Engineer: The target is a SapC family protein from Novosphingobium.

Target sequence: MVNFVPLSFEEHKRLRLATSYGVALGDGLGMVSVVPTEIPALITSYPLFFRRSPATGRYELGAMLGFEAEENLFLSDDGWDASYVPLTLRRAPFAVQQSASSPDRNSLMIDLDSPRLSLATGDVLFFSDGRPSERLQAIVDALEALVKGAGIGRDYVDVLDALGLIEPVDVRIDLGNGVTHNPPGLFTIAQSRLTDLPDAALTDLHRRGYLGWVYQQAASVGQIANLILRKNRARASRVA

Starting binder sequence: MSKITYQVAYVVIRYRGGRYLLMKITIRIEIDDDDDEEEEEVEIEEDEMEINSDDEEEVDAEIKKKFPDMPDTFLK

Folding the sequences together gives this model.
């Protein structure tokens, strides 16, 4: 359930926010949407793919966290088991609401039904004088990065699609002992098409700052090995 | 005393146009059981192959040559 309301010091000054990640906090996600400005940080740990949004039909860039829906191989007893946490996870349970009539004015929204919220434990959102806490400021910073990155993300996908640089990909994983995975609906960079691009198209990608991201995203497929290591460690921990 | 186990995983990534990227991931886990304290050491070896061919029998032959233990039904 979701219950977004505008964040208010008077209404919400006693709320605290969970300091970690976990399935009970809503983080059991096999894949999360990301923006291309995150690509350099993501490729150290995450395979990157596109999927089509069921709501819009558009390609969306995502970071694979596991091989099945609701499987997040980055969750551990110590929290998130990687140096970089995708922005969409860091901003939870907050969102930005942008007014169509006043587009220069964004409202910071909080989901009051989020399991991350508590009256007893976690980081405060406000100091007693109403100043945002360091935690809340970090969330605002993450949201600002997402807003800026979302516009770039739509352009990135549109440009790549128009150039024929997005193609379906079939990924099959055999972990042994009869355990296999074949996550559906994945798309990737059409690397063979890159070598055939006209000079003007390559220059345009470069000037937009997208060409580096394209190669980084293509190489990120190798991070499937990192997910396999995490999966095997999780299986070993469950053995008595 | 040390216990060493090996786990082997295979990844097949099939792109359009007969391009395959294959990975064999060997995970070596060593558990050192010293003074009632358990220490785990993990080593990963990755062995990759790229194949470009529209001929499925040629693809199968190349895979079998490099990764003879990959399950035959995994590619079908």

Analyst: All the structures here, and every gain, loss or lack of change, are computed estimates rather than measurements.

Engineer: The first candidate combines V8A, I13E and K76R. In the binder's first strand, Ile13 packs against target Val171 and Val221, while Val8 grazes Asp174, Leu175 and Gly176. Lys76, in the binder's tail, brushes target Arg172.

Analyst: Predicted binding is greatly reduced. Ala8 and Arg76 remain peripheral, but Glu13 loses the packing against both valines. A charge in that hydrophobic patch is the likeliest cause, though the edits aren't separated.

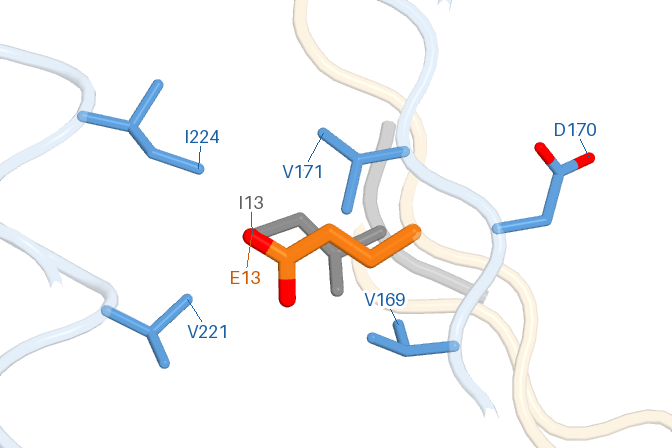
I13E near target Val171, Val221 and Ile224, with the old side chain gray, the new one orange and target residues blue. These views use one predicted model apiece and draw its polar contacts as dashes; only those that persist from model to model count as bonds in the text.

Engineer: What about V11L? Binder Val11, in the same strand, lies against Ile173 on a target strand and Ile224 on a target helix.

Analyst: It scores level with the starting design, which stays. Leu11 keeps Ile224 and trades Ile173 for Ile228, plausibly an even exchange of hydrophobic contacts.

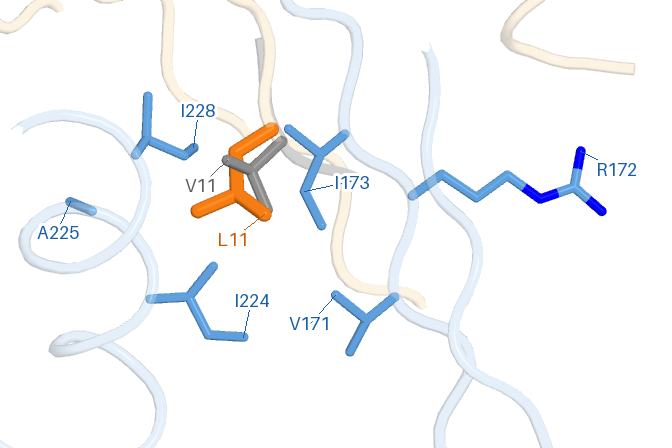
V11L among target Ile173, Ile224 and Ile228.

Engineer: Next come A9Y and Y10D. Binder Ala9 touches target Leu175 and Ile228, and Tyr10 pairs its backbone with target Asp174.

Analyst: The pair is predicted to destabilize the complex. Tyr9 keeps the packing and hydrogen-bonds to target Asn232 and Arg235, while binder Gln7 loses its hold on Asn232. Asp10 keeps the backbone bond but brings a negative charge near Asp174. Either change could be responsible.

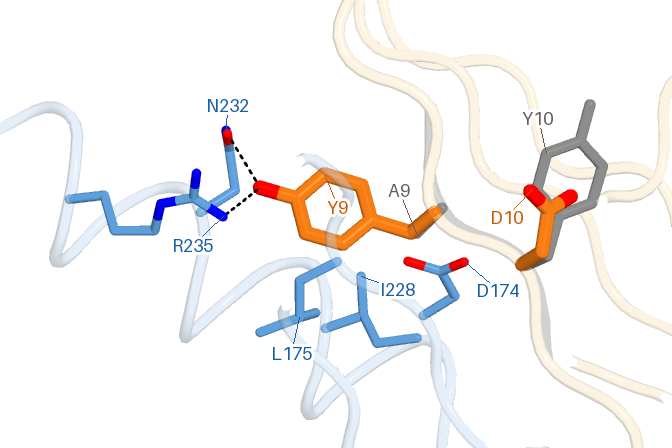
A9Y and Y10D with target Asp174, Leu175, Ile228, Asn232 and Arg235.

Engineer: And V12L with K76L? Binder Val12 makes a backbone hydrogen bond with target Arg172, which Lys76 only skims.

Analyst: Predicted binding is unchanged, and neither edit is kept. Both leucines reproduce the old contacts, as one might expect where the main link runs through the backbone.

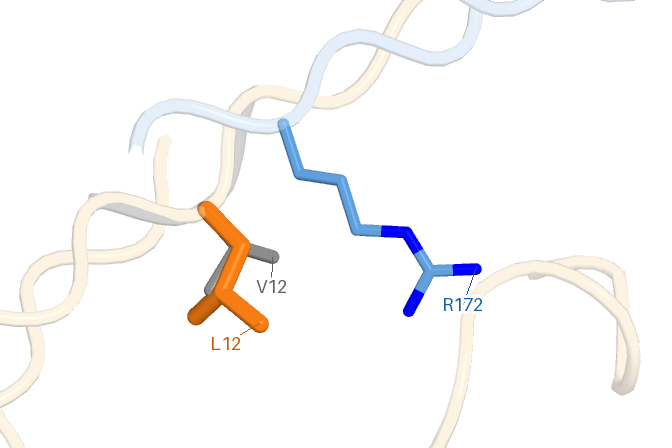
V12L beside target Arg172.

Engineer: Suppose Y10D comes with R19I. Binder Tyr10 has its backbone bond to target Asp174, and Arg19, in the second strand, lightly touches target Gln191.

Analyst: That candidate is predicted to bind far worse, and no reliable bound arrangement emerges. Both candidates with Asp10 fall behind, which hints at repulsion from Asp174 or a weakened binder strand, but neither isolates it.

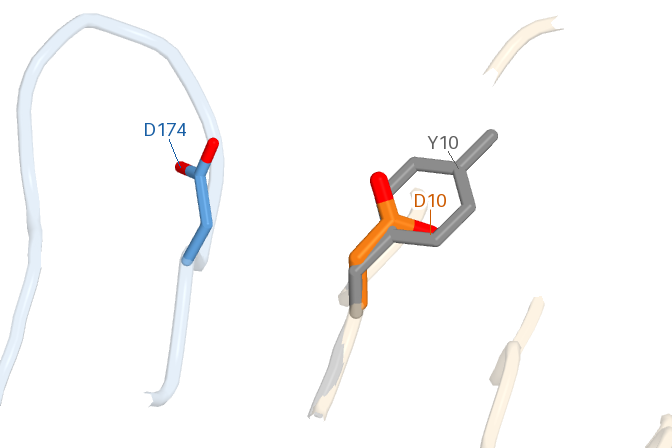
Y10D shown with target Asp174.

Engineer: How do V11L, Y15M and F74L fare? Binder Val11 touches target Ile173 and Ile224, and Tyr15 rests on Val169 and Thr188. Phe74, in the tail, covers target Arg172, Ile173 and Asp174, with a backbone bond to Arg172.

Analyst: Together they are predicted to be harmless, but aren't adopted. Leu11 holds only Ile224, Met15 makes glancing contacts, and Leu74 keeps the packing without the bond. New packing of binder Ile25 on target Ile228 and Pro71 on Asp174 may compensate.

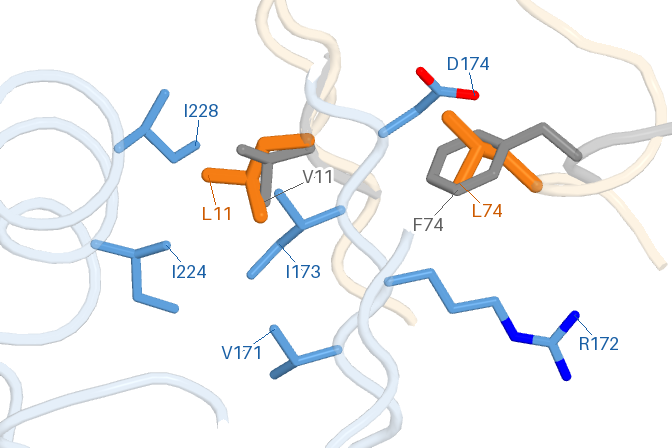
F74L and V11L with target Arg172, Ile173, Asp174 and Ile224.

Engineer: Take V11D, Y15F and F74Y, at those same positions. The old residues again meet the target's two isoleucines, Val169 and Thr188, and the stretch from Arg172 to Asp174.

Analyst: This scores far below the best design so far, and the binder can't be placed with confidence. The aromatic swaps are conservative, so I suspect Asp11, which would bury a charge between isoleucines. That remains an inference.

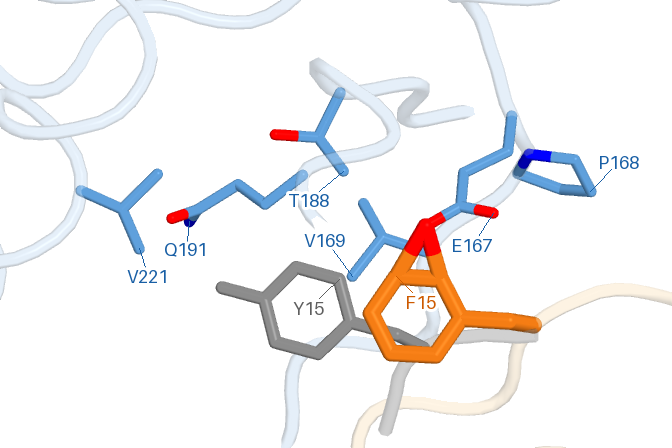
Y15F near target Pro168, Val169 and Thr188.

Engineer: In the binder's third strand, Val42 contacts Arg233 and Ile44 contacts Leu229, both on the target helix. What do V42I and I44V do?

Analyst: They leave predicted binding about where it was, so they aren't retained. Each keeps its partner, suggesting room for small differences in hydrophobic size.

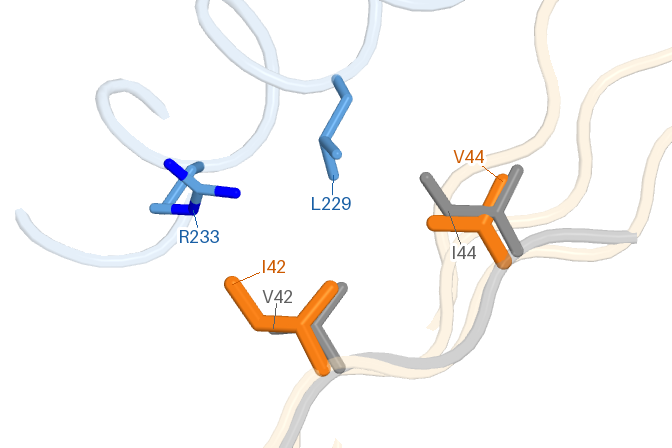
V42I and I44V against target Leu229 and Arg233.

Engineer: Now I44V is paired with Y10F. Binder Ile44 sits on target Leu229, and Tyr10 is backbone-bonded to target Asp174.

Analyst: The predicted effect is neutral, and the starting design stays. Both contacts survive, though binder Val42 slips off target Arg233. The tyrosine hydroxyl appears dispensable.

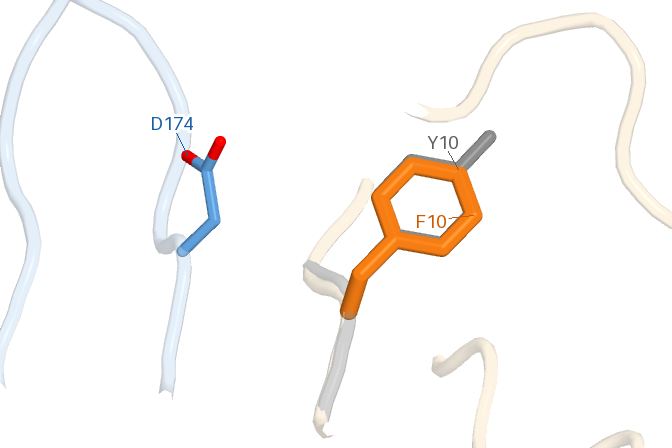
Y10F next to target Asp174.

Engineer: What about V8I alone? Binder Val8 has only faint contact with target Asp174, Leu175 and Gly176.

Analyst: It scores about the same and is set aside. Ile8 is just as peripheral, so its extra carbon probably finds little to bury.

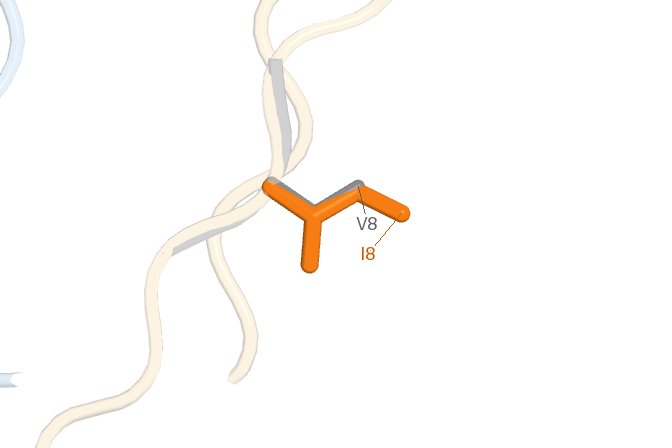
V8I, with no target residue near enough to be drawn.

Engineer: Then F74D. The binder's Phe74 lies across target Arg172, Ile173 and Asp174, and its backbone bonds to Arg172.

Analyst: The edit is predicted to be harmless, though it isn't kept. Asp74 retains the bond and gives up the packing, so the ring seems to contribute little.

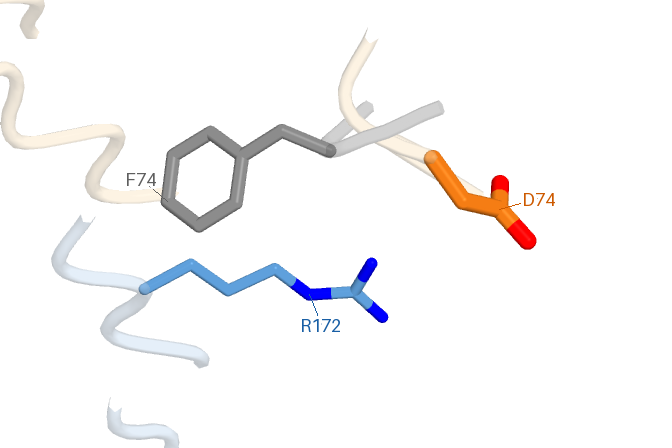
F74D beside target Arg172, with the old binder overlaid on the new pose.

Engineer: And R14A? Binder Arg14, in the first strand, pairs through its backbone with target Asp170.

Analyst: Predicted binding is improved, and this becomes the best design so far. Ala14 keeps the backbone bond. Elsewhere, binder Pro71 gains contact with target Asp174 while Gln7, Val42 and Phe74 lose some packing. The contacts don't explain the gain.

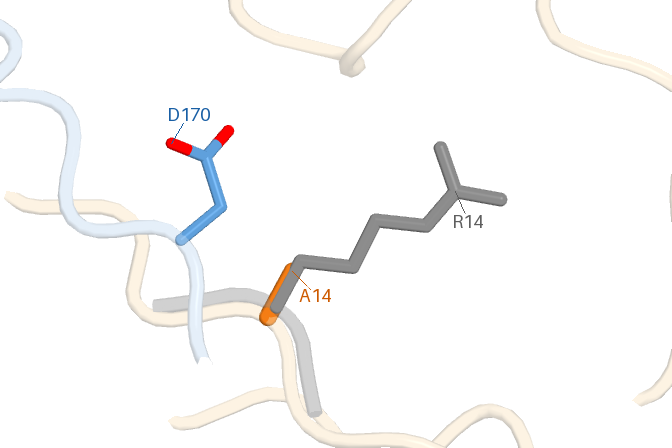
R14A opposite target Asp170.

Engineer: On that design come L21F and I27H, both in the binder's second strand. Leu21 grazes target Val221, and Ile27 packs against target Leu229 and Asn232.

Analyst: They are predicted to stabilize the complex, and both carry forward. His27 keeps the packing and adds a hydrogen bond to Asn232, while Phe21 lightly touches Val221 and Gly222. Binder Gln7, Met23 and Ile29 also gain contact with the helix. Histidine may suit a spot that is partly greasy and partly polar, but the credit can't be divided.

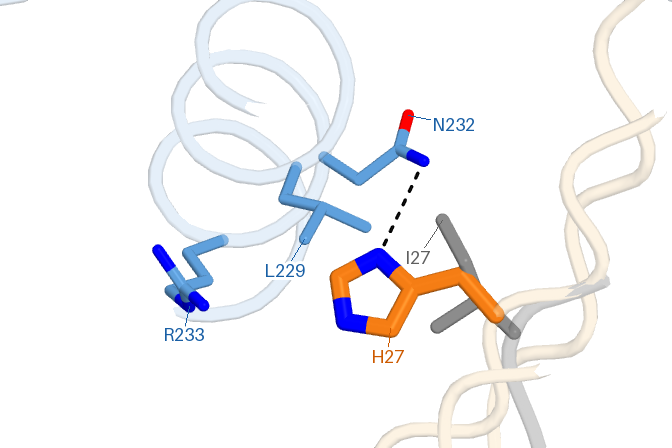
I27H with target Leu229, Asn232 and Arg233.

Engineer: Next are F74S and L75I in the binder's tail. Phe74 packs and hydrogen-bonds at target Arg172, which Leu75 just brushes.

Analyst: Predicted binding holds steady, and neither is adopted. Ser74 loses the packing and the bond, and Ile75 only skims target Asp170 and Arg172. Again the tail looks forgiving.

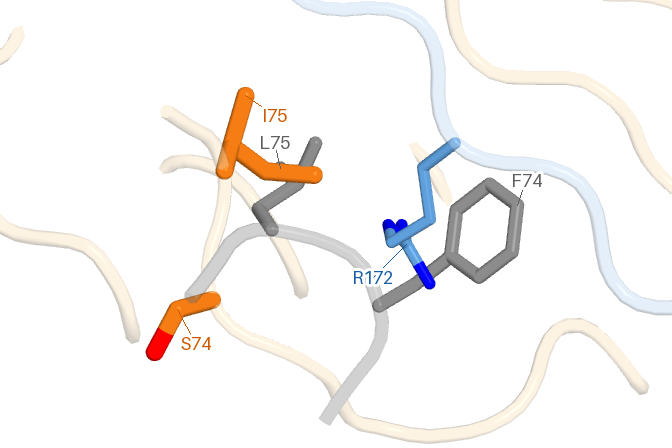
F74S and L75I near target Arg172, with the old binder overlaid on the new pose.

Engineer: What happens with A9H, A14R and F74L? Binder Ala9 touches target Leu175 and Ile228, Ala14 pairs with the backbone of Asp170, and Phe74 lies on the strand around Arg172.

Analyst: The candidate scores above the best design so far and replaces it. His9 keeps the packing and hydrogen-bonds to target Asn232 and the Asp174 backbone. The restored Arg14 now forms a salt bridge with Asp170, despite the like charge of target Arg172 nearby. Leu74 packs much as before, and binder Arg16 engages target Glu167. The added polar contacts may help, but since removing Arg14 was also favorable, its value is uncertain.

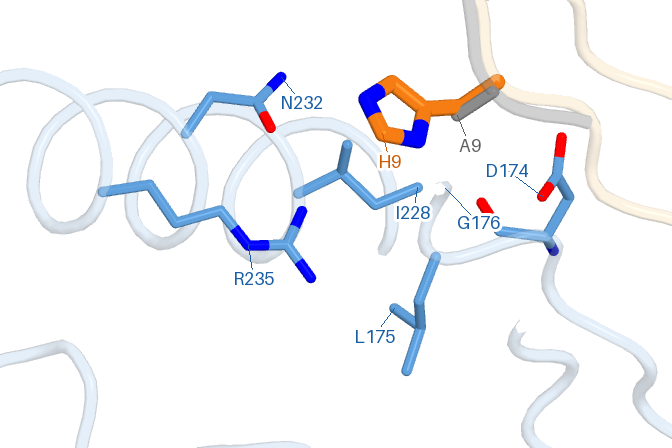
A9H among target Asp174, Leu175, Ile228 and Asn232.

Engineer: Consider I44E with K76Q. Binder Ile44 now packs on target Ala225, and Lys76 lies against target Arg172, positive beside positive.

Analyst: The combination is predicted to be very harmful. Gln76 removes that charge pairing but hardly touches Arg172, and Glu44 only grazes Ala225 and Leu229. Valine at 44 and leucine at 76 were tolerated earlier, so a carboxylate facing the hydrophobic helix surface is the stronger suspect.

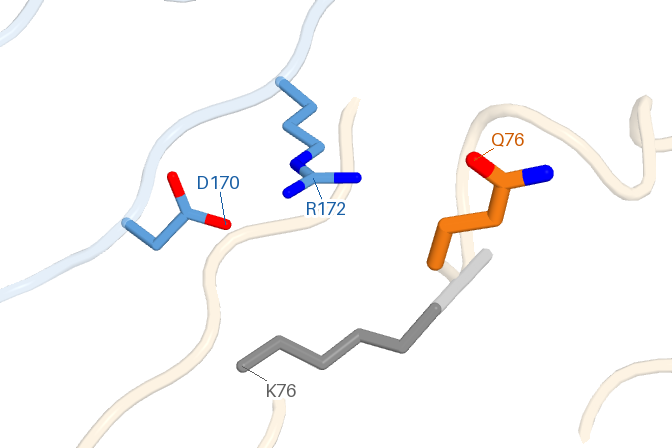
K76Q near target Asp170 and Arg172.

Engineer: How about H9S and I13V? Binder His9 packs on target Leu175 and Ile228 and bonds to Asp174 and Asn232, while Ile13 sits on Val171 and Val221.

Analyst: There is no real change in predicted binding, and the edits are dropped. Both smaller residues keep the packing. Ser9 lacks the histidine's hydrogen bonds, which suggests they aren't essential.

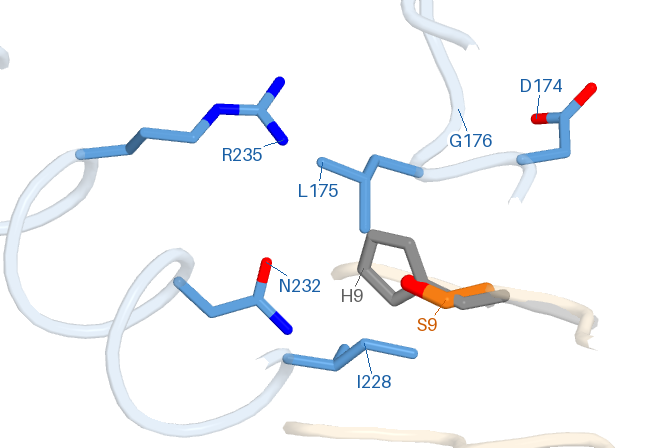
H9S with target Asp174, Leu175, Ile228 and Asn232.

Engineer: What does V11L do in this background? Binder Val11 still lies against target Ile173 and Ile224.

Analyst: Here it is predicted to bind far worse. Leu11 retains only Ile224, binder Arg14 loses its salt bridge to target Asp170, and Arg16 lets go of Glu167. The same edit was neutral earlier, so perhaps this version of the strand has less freedom to accommodate a longer side chain.

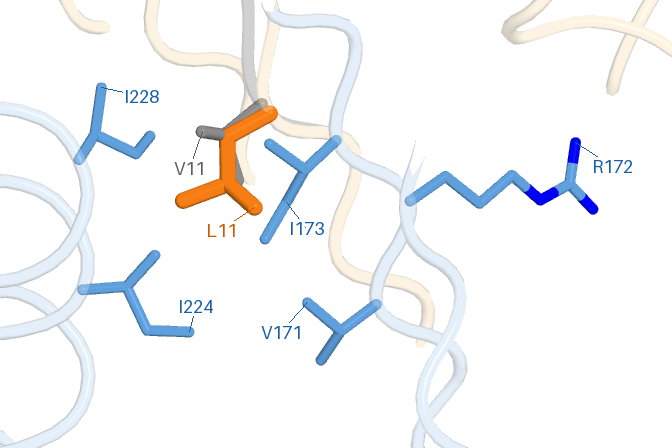
V11L near target Val171, Ile173, Ile224 and Ile228.

Engineer: Which design comes out best overall?

Analyst: The one carrying A9H, L21F, I27H and F74L, with Arg14 restored. It is predicted to bind far better than the starting design, with a confidently modelled interface.

Final binder sequence: MSKITYQVHYVVIRYRGGRYFLMKITHRIEIDDDDDEEEEEVEIEEDEMEINSDDEEEVDAEIKKKFPDMPDTLLK

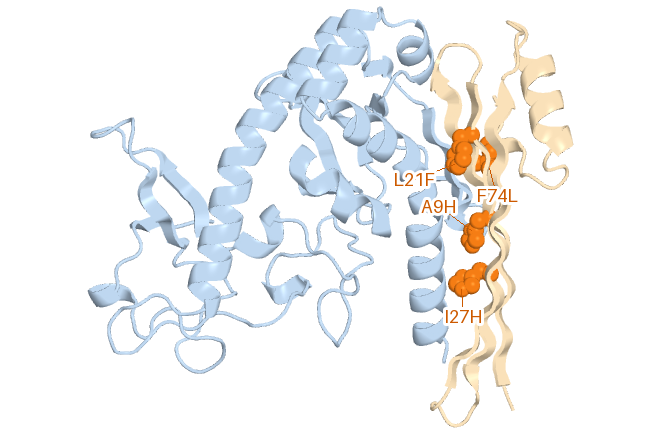
The final complex, with the target pale blue, the binder pale orange and side chains that differ from the start as orange spheres.

Engineer: So what does this target want from a binder?

Analyst: The predictions favor a strand that pairs with the target's own, binder positions 10, 12 and 14 bonding through their backbones to Asp174, Arg172 and Asp170. Between them, positions 11 and 13 should offer compact hydrophobic side chains to target Val171, Ile173, Val221 and Ile224: valine at 11, and isoleucine or valine at 13.

Along the target helix, they favor hydrophobic residues at binder positions 21, 42 and 44, and histidine at 27, within reach of target Asn232. Histidine fits at 9 too, although serine also serves. Position 8 and the tail tolerate several substitutions.

Avoid acidic residues at binder positions 10, 11, 13 and 44. Every candidate with one has reduced predicted binding, though always alongside other edits. Be wary of leucine at 11 as well, since an edit predicted to be harmless in one design can be costly in another.